Biochemist: The target is the host attachment protein from Burkholderiaceae: MKPTWIVVANAFQAQLYERAKPRDPLQPLESFVHPESRLKSAELNDDQPGSTMTQGGGHTAYSPAVEMKDKEQEKFARQIVDRLQQGVHGDRCGALVLFASPAMLGILRNLLDGPSAKLVQHSAAIDLTAFSGRELETRIAQQLER

The starting antibody Fv, numbered sequentially along each chain, is: VH: EVKLEESGGGLVQPGGSMKLSCAASGFIFSLSAMDWVRQSPEKGLEWVAEIQYKLRNYAIHYAESVKGRFTVSRDDSKSSVYLQMNSLRAEDTGIYYCSGNSLRYWGQGTLVTVSA VL: QVVLTQSPGIMSASPGEKVTITCSASSSVEVIYWFQQKPGTSPKLWIYSTSILASGVPARFRGSGSGTSYSLTISRMEAEDAATYYCQQGLSGPLTFGGGTKLEIK

Predicted structure:
């Protein structure tokens, strides 16, 4: 039986865990930190008074500040997705579980290739990055019971 | 295979000091919270201290019974956690366990005896 | 400060008997963890988040409960199950343990 990989993410950080068998403890595999998102969000708005943006919403957003934030989040999400896809393509995991902030979850799901997307057994738009250890395992177990 | 090995225990007089060490392997130490838990016949299992990992800002918590006297620290480059114990009292006597990944993994313990 | 009271303190069971160990909390807690300890060894995580068996724990074990009342049950006692069992509450510091239940085989 191949392990399950579990991602816990938001725009600033992510943790990747492996669960070898259904009752095994979560083993941390890797952490991801994106300081640029925090710094760039503050700095990018510096030059944007009176932004010429036509819109933000559901279209191609052309505000420089909005476009830069979206690009930075997508860049961070690609870092995470590349790692997941290495596991899927290398036959290192047989299932994916995604817990992320709403925007990050959408980006992660959009970036996953076909084989990896088919392995997503569960996803939820919830930011669990504030939890670790036993708190995190309890929160994950509650999510998976639904 | 996960291994946690405590060292540094022994006999010490009341008011004395002692430093315990714990070397860890077989799991990703830099992504795991580490705890010290002690055990005595009188009190059973008693949690002593917790130190979080870097992404949790190395946050530290102590049991009230040891606050101000004990200091927990970690060195991620050596996969090690430490417990500096000062102003030791008879009631601090016990087996001190190093525990990893939020009490998932346990060492064999090191005996600390505080006696005149 | 949450106080955990385990009952009984000591008990014996014959092979094949059903065993129930209780853990009562002085105030409501979210989940309980159970640890098994055999003489001369360190504690082992046995049941986490009230009801989830840790890796390698036999299916004859079960954890249950909520609020202030929790239990560990062995459907059919085996000789290897003889040990001391501790309940524990708290997800991050401060943590507290029950006083333990020593389970012996007859």
């Amino acid at each position: 039986m191949k392990p399950t990989w579990i991602v816990v993410a938001n725009a600033f950080q992510a943790q990747l865990y492996e669960r070898a068998k259904p009752r095994d403890p979560l083993q941390p595999l890797e952490s991801f930190v994106h300081p640029e998102s925090r710094l760039k969000s503050a700095e990018l708005n510096d030059d944007q008074p009176g932004s010429t943006m036509t819109q933000g919403g559901g279209h191609t957003a052309y505000s420089p500040a909005v476009e830069m934030k979206d690009k930075e989040q997508e860049k961070f999400a690609r870092q995470i997705v590349d790692r997941l896809q290495q596991g899927v393509h290398g036959d290192r995991c047989g299932a994916l579980v995604l817990f992320a902030s709403p925007a990050m979850l959408g980006i992660l799901r959009n970036l996953l290739d076909g084989p990896s997307a088919k392995l997503v057994q569960h996803s939820a738009a919830i930011d669990l990055t504030a939890f670790s250890g036993r708190e995190l395992e309890t929160r994950i177990a509650q999510q998976l019971e639904r | 295979e996960v291994k946690l090995e405590e060292s540094g225990g022994g006999l010490v007089q009341p008011g004395g000091s002692m430093k315990l060490s714990c070397a860890a392997s077989g799991f990703i130490f830099s992504l795991s919270a580490m705890d010290w838990v002690r055990q005595s016949p009188e009190k059973g299992l008693e949690w002593v201290a917790e130190i979080q990992y870097k992404l949790r800002n190395y946050a530290i918590h102590y049991a009230e019974s040891v606050k101000g006297r004990f200091t927990v620290s970690r060195d991620d480059s050596k996969s090690s956690v430490y417990l500096q114990m000062n102003s030791l009292r008879a009631e601090d006597t016990g087996i001190y366990y190093c525990s990893g990944n939020s009490l998932r993994y346990w060492g064999q313990g090191t005996l600390v005896t505080v006696s005149a | 400060q949450v106080v955990l009271t385990q009952s009984p303190g000591i008990m014996s069971a014959s092979p094949g008997e059903k065993v129930t160990i209780t853990c009562s909390a002085s105030s409501s807690v979210e989940v309980i963890y159970w640890f098994q300890q055999k003489p001369g060894t360190s504690p082992k995580l046995w049941i986490y988040s009230t009801s989830i068996l840790a890796s390698g724990v036999p299916a004859r074990f079960r954890g249950s409960g909520s609020g202030t009342s929790y239990s560990l049950t062995i459907s059919r006692m085996e000789a290897e199950d003889a040990a001391t069992y501790y309940c524990q509450q708290g997800l991050s510091g401060p943590l507290t343990f029950g006083g333990g239940t020593k389970l012996e085989i007859k």

Structural biologist: All the structures and binding effects here are computed, not measured.

Biochemist: The first mutant is heavy L103I. Heavy Leu103 rests against target Arg134. Does the substitution help or harm binding?

Structural biologist: It harms predicted binding, and no reliable pose emerges. Isoleucine branches closer to the backbone, which may fit this loop poorly. The starting antibody remains the working design.

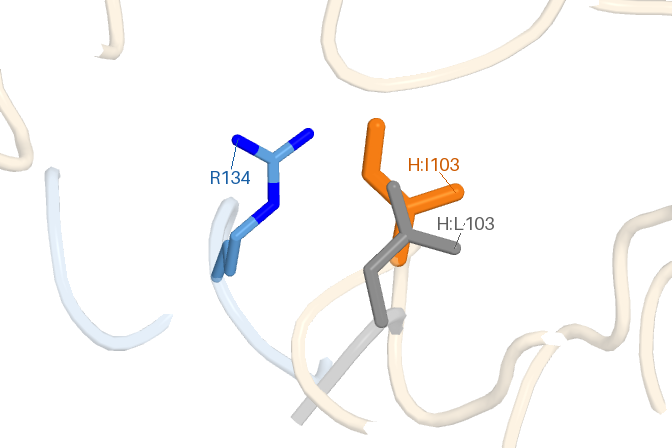
Heavy L103I beside target Arg134, with the old side chain gray, the new one orange and the target blue. Here and below, any dashes link polar atoms that lie close in one sampled model; the text follows the consensus of the predictions, so the two can differ.

Biochemist: Light Glu30 forms a salt bridge with target Arg139, and light Leu91 touches target Arg134 and Glu135. Is binding diminished in light E30A/L91I?

Structural biologist: Yes, greatly, in the prediction, and the pose is uncertain. Alanine cannot make the salt bridge, but the reshaped light residue 91 could also be responsible.

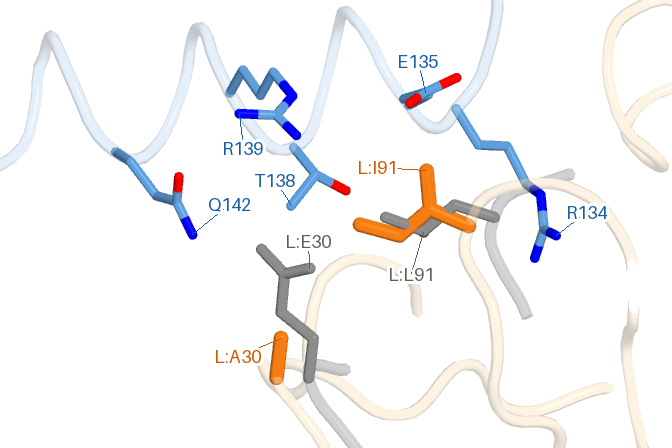
Light E30A/L91I with target Arg134, Glu135 and Arg139.

Biochemist: The backbone of light Gly90 hydrogen-bonds to target Arg134. Suppose I claim light G90P binds better. Do you agree?

Structural biologist: I disagree; it is predicted to bind far worse, with no dependable pose. Proline restricts the backbone and may pull that hydrogen bond out of line.

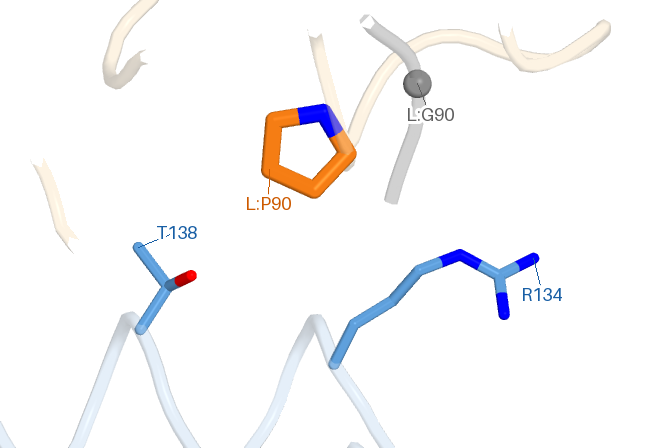
Light G90P with target Arg134 and Thr138.

Biochemist: Heavy Ile28 lies against target Pro28 and Leu29, and heavy Leu55 against target Val33. Is heavy I28T/L55P likely to strengthen binding?

Structural biologist: No, it is predicted to be about neutral, so it is not kept. The threonine touches target Pro28 and hydrogen-bonds to its backbone and to target Gln27, while the proline only grazes target Ser31. New hydrogen bonds may offset lost packing.

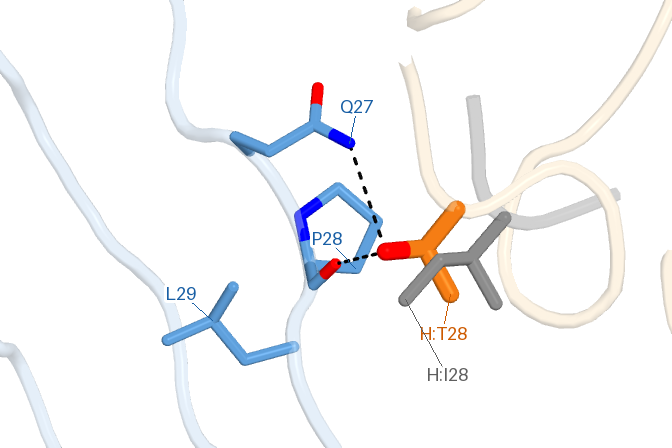
Heavy I28T with target Gln27, Pro28 and Leu29.

Biochemist: Heavy Ser102 contacts target Gly133 and Arg134. Light Tyr33 leans on that arginine, hydrogen-bonding to its backbone and to target Thr138. Does heavy S102W with light Y33Q improve binding?

Structural biologist: No, modelled binding falls sharply, and the antibody cannot be placed reliably. Tryptophan may crowd target Arg134, or losing the tyrosine ring may leave it unsupported.

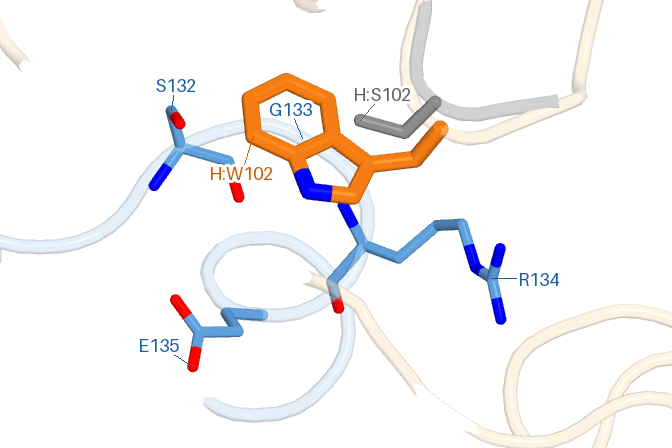
Heavy S102W, overlaid on the earlier pose, with target Gly133 and Arg134.

Biochemist: Heavy R56D/S102I changes that same serine, plus an arginine that hydrogen-bonds to the backbone of target Ala130. Better or worse?

Structural biologist: Much worse, by prediction, with the contacts unresolved. Aspartate cannot donate the arginine's hydrogen bond, and isoleucine may be too bulky; either could matter.

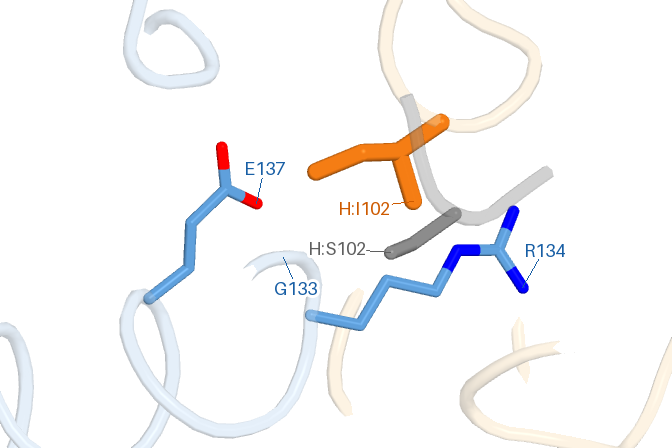
Heavy S102I with target Gly133, Arg134 and Glu137.

Biochemist: Light Ile52 brushes target Ala141, and light Leu91 sits against target Arg134 and Glu135. Does light I52Y/L91R help or harm?

Structural biologist: It harms predicted binding severely, leaving no trustworthy pose. The new arginine might repel target Arg134, though the tyrosine's effect cannot be separated.

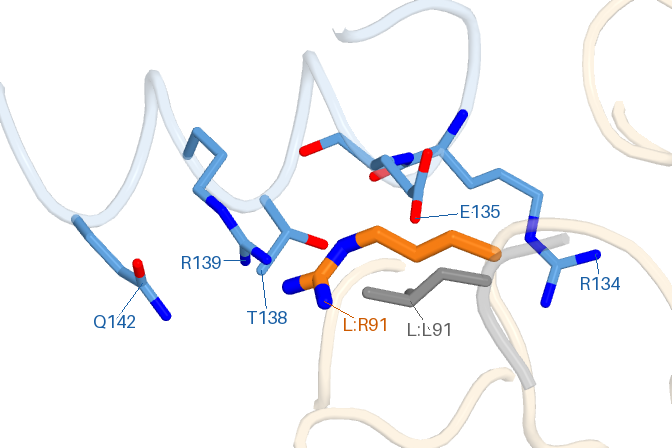
Light L91R, overlaid on the earlier pose, with target Arg134, Glu135 and Arg139.

Biochemist: Heavy Gln52 scarcely reaches target Ser132. Is binding diminished in heavy Q52E?

Structural biologist: No, predicted binding is enhanced, and this becomes the working design. The glutamate also only grazes target Ser132, so its contacts don't explain the gain. Elsewhere, heavy Arg104 gains a hydrogen bond to target Gln27 and light Tyr48 settles against target Asp24 and Pro25, while heavy Asn101 loses its bond to the backbone of target Leu26.

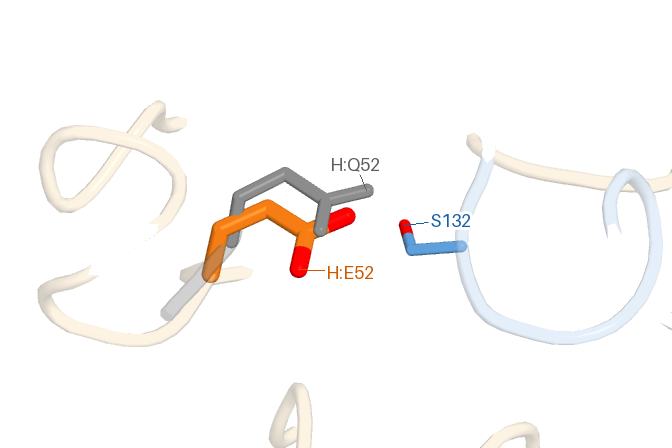
Heavy Q52E with target Ser132.

Biochemist: Heavy Arg56 now touches target Ser132 as well as Ala130, and heavy Ser102 makes a backbone hydrogen bond to target Arg134. Say heavy R56W/S102D binds better. Agree or disagree?

Structural biologist: Disagree; computed binding is far weaker, with no settled pose. Aspartate near an arginine sounds attractive, but burying its charge may be costly, or the tryptophan may not fit.

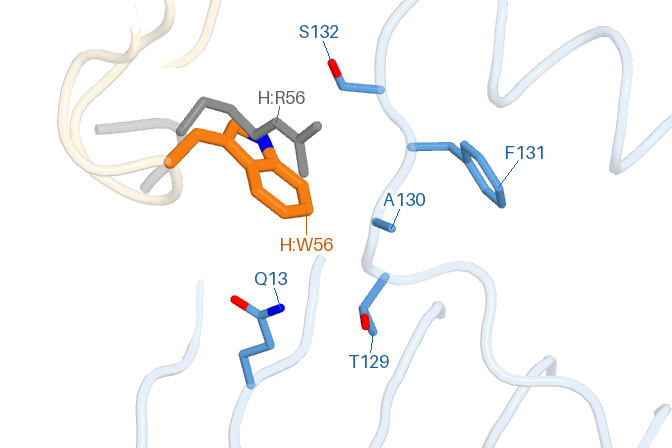
Heavy R56W with target Ala130, Phe131 and Ser132.

Biochemist: Light Ile52 now rests on target Arg23, and light Gly90 still bonds to target Arg134. Is light I52L/G90R likely to strengthen binding?

Structural biologist: No, it is expected to weaken it greatly, and the contacts are uncertain. Together with the proline mutant, this suggests light position 90 needs glycine's small size or flexibility, although the leucine may contribute.

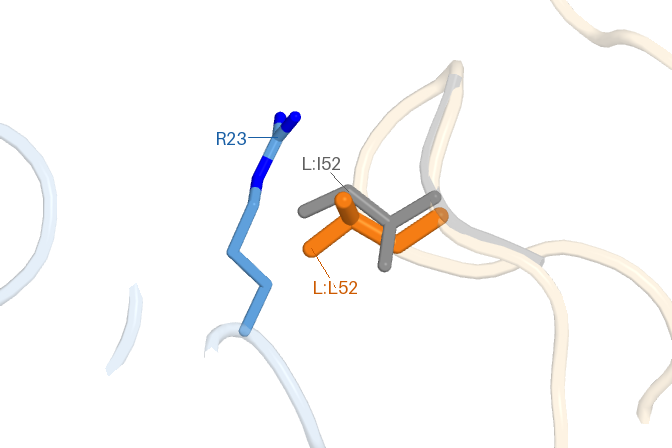
Light I52L, overlaid on the earlier pose, with target Arg23.

Biochemist: Heavy Ser32 has no consistent target contact. Does heavy S32R make the antibody bind better?

Structural biologist: No, predicted binding drops. The arginine hydrogen-bonds to target Gln27 and touches target Pro28, but heavy Arg104 loses its bond to that glutamine, and light Tyr48 its packing against target Asp24. The new contacts may come at the expense of better ones.

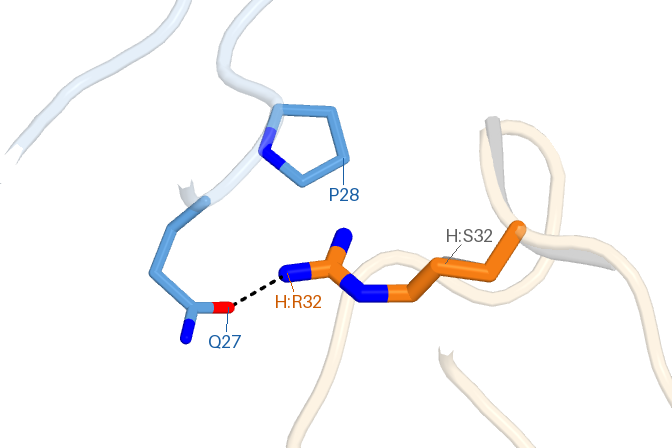
Heavy S32R with target Gln27 and Pro28.

Biochemist: Heavy Ile28 now only skims target Pro28 and Leu29, while heavy Leu31 lies against target Pro28, Glu30 and Ser31. Better or worse after heavy I28N/L31R?

Structural biologist: Far worse in the model, with no convincing pose. Replacing both hydrophobic side chains with polar ones may undo the packing around target Pro28.

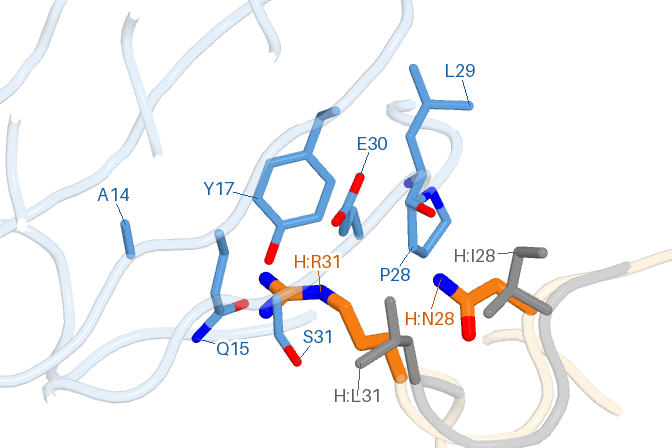
Heavy I28N/L31R, overlaid on the earlier pose, with target Pro28, Leu29, Glu30 and Ser31.

Biochemist: Light Tyr33 leans on target Arg134, and light Ile52 on target Arg23. Plainly, does light Y33G/I52L help or harm?

Structural biologist: It harms predicted binding. The pose shifts: the glycine hardly reaches target Arg134, the leucine brushes target Ala141, and heavy Glu52 approaches the like-charged target Glu135. Losing the ring may let the antibody slide, but neither substitution appears alone.

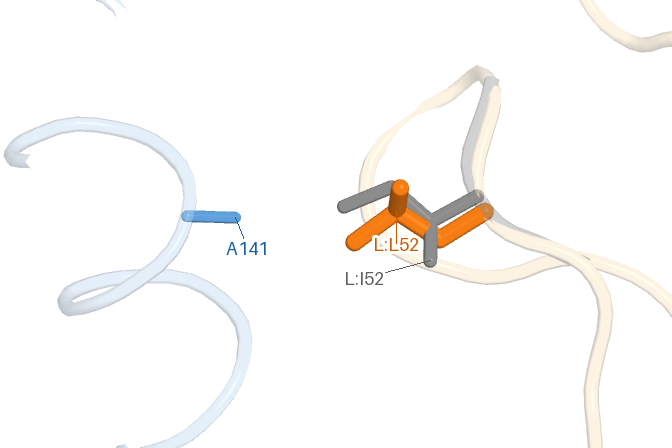
Light I52L with target Ala141, the old binder overlaid on the new pose.

Biochemist: Heavy Asn101 grazes target Leu26, Gln27 and Pro28; light Ile32 makes no stable target contact. Would you agree that heavy N101L with light I32M binds better?

Structural biologist: I agree, it is predicted to bind far better, and both join the working design. The leucine packs against target Pro28, plausibly a better partner for that nonpolar ring. The methionine makes no stable target contact, yet could help indirectly. Light Glu30 also regains its salt bridge to target Arg139, and light Ser51 hydrogen-bonds to target Arg23.

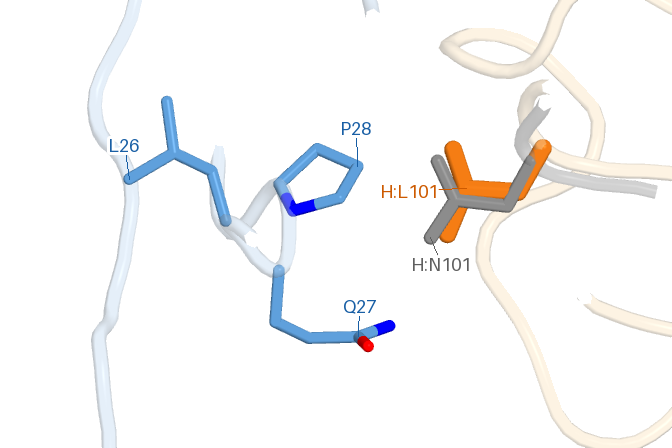
Heavy N101L with target Leu26, Gln27 and Pro28.

Biochemist: Heavy Arg56 now hydrogen-bonds to target Ser132 and the target Ala130 backbone, and touches target Phe131. Is binding diminished in heavy R56F?

Structural biologist: Yes, computed binding is greatly diminished, and the pose is unreliable. Phenylalanine cannot make those hydrogen bonds, which may go uncompensated in this design.

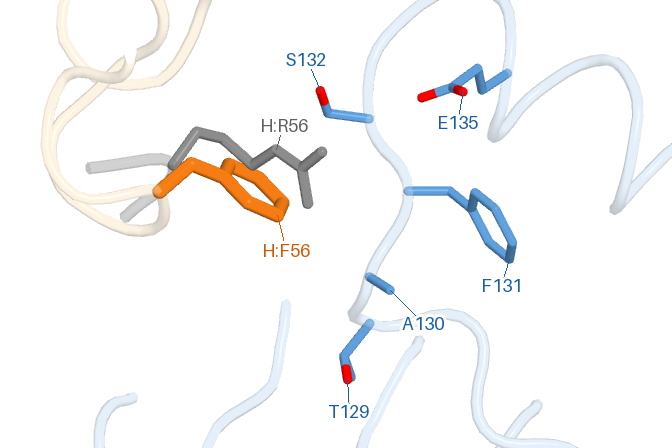
Heavy R56F with target Ala130, Phe131 and Ser132.

Biochemist: Pair heavy R56F with light G93P, at a glycine without steady target contact. Is that likely to strengthen binding?

Structural biologist: Yes, it is predicted to beat the working design, and both are kept. The phenylalanine lies against target Gln15, Ala130, Phe131 and Ser132. The proline has no steady target contact, but light Leu91 gains packing with target Thr138, and light Ser92 with target Glu135. Only the proline distinguishes this from the previous mutant, so it makes the difference here, perhaps by stiffening its loop.

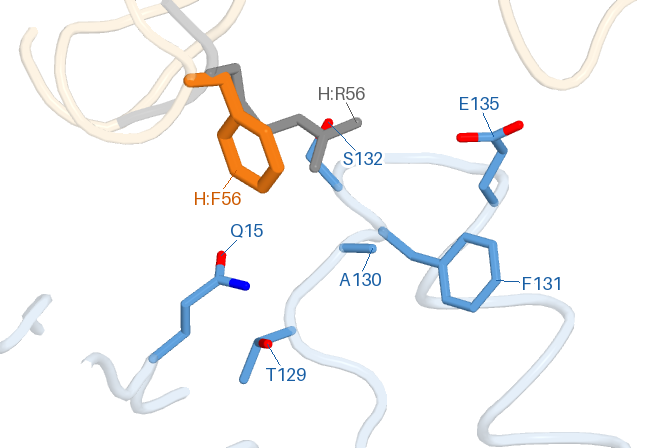
Heavy R56F with target Gln15, Ala130, Phe131 and Ser132.

Biochemist: Heavy F56I with light Y33P replaces the ring on that patch and the ring against target Arg134. Better or worse?

Structural biologist: Far worse, by prediction, with no clear pose, so neither is kept. Both remove broad aromatic surfaces, and either loss could be responsible.

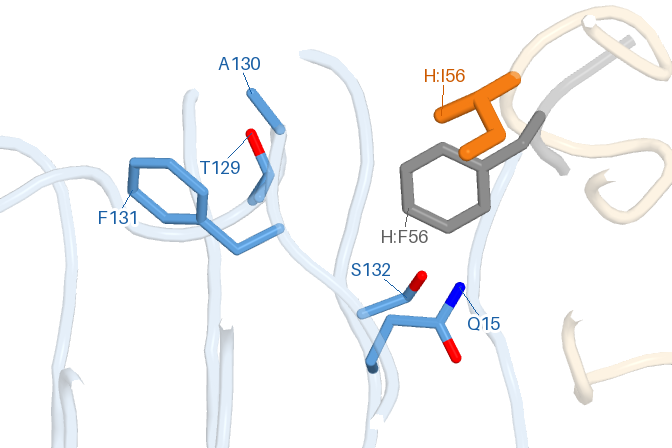
Heavy F56I with target Gln15, Ala130, Phe131 and Ser132.

Biochemist: Which design is best overall?

Structural biologist: The one with heavy Q52E/R56F/N101L and light I32M/G93P. It has a confidently modelled interface and is predicted to bind far better than the start: VH: EVKLEESGGGLVQPGGSMKLSCAASGFIFSLSAMDWVRQSPEKGLEWVAEIEYKLFNYAIHYAESVKGRFTVSRDDSKSSVYLQMNSLRAEDTGIYYCSGLSLRYWGQGTLVTVSA VL: QVVLTQSPGIMSASPGEKVTITCSASSSVEVMYWFQQKPGTSPKLWIYSTSILASGVPARFRGSGSGTSYSLTISRMEAEDAATYYCQQGLSPPLTFGGGTKLEIK

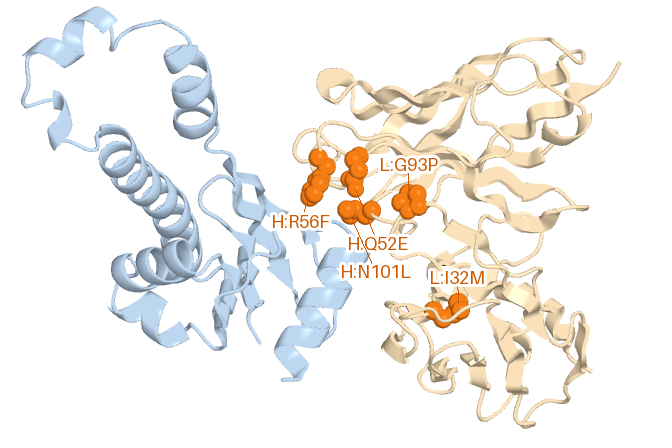
The final complex, with the target pale blue, the binder pale orange and the substituted side chains as orange spheres.

Biochemist: What does this target want from a binder?

Structural biologist: The predictions favor a snug enclosure for target Arg134: small residues at heavy 102 and light 90, a hydrogen bond from light Gln88, and packing from light Tyr33 and Leu91. They favor hydrophobic heavy Leu31 and Leu101 against target Pro28, and complementary charges, with heavy Arg104 facing target Glu137 and light Glu30 facing target Arg139. Heavy 52 does better as glutamate, while phenylalanine at heavy 56 is favored only alongside light Pro93.

They argue against isoleucine at heavy 103, arginine at heavy 32 and proline at light 90. Less certainly, because those substitutions come in pairs, they also discourage enlarging heavy Ser102 or replacing light Tyr33, light Leu91 or heavy Leu31.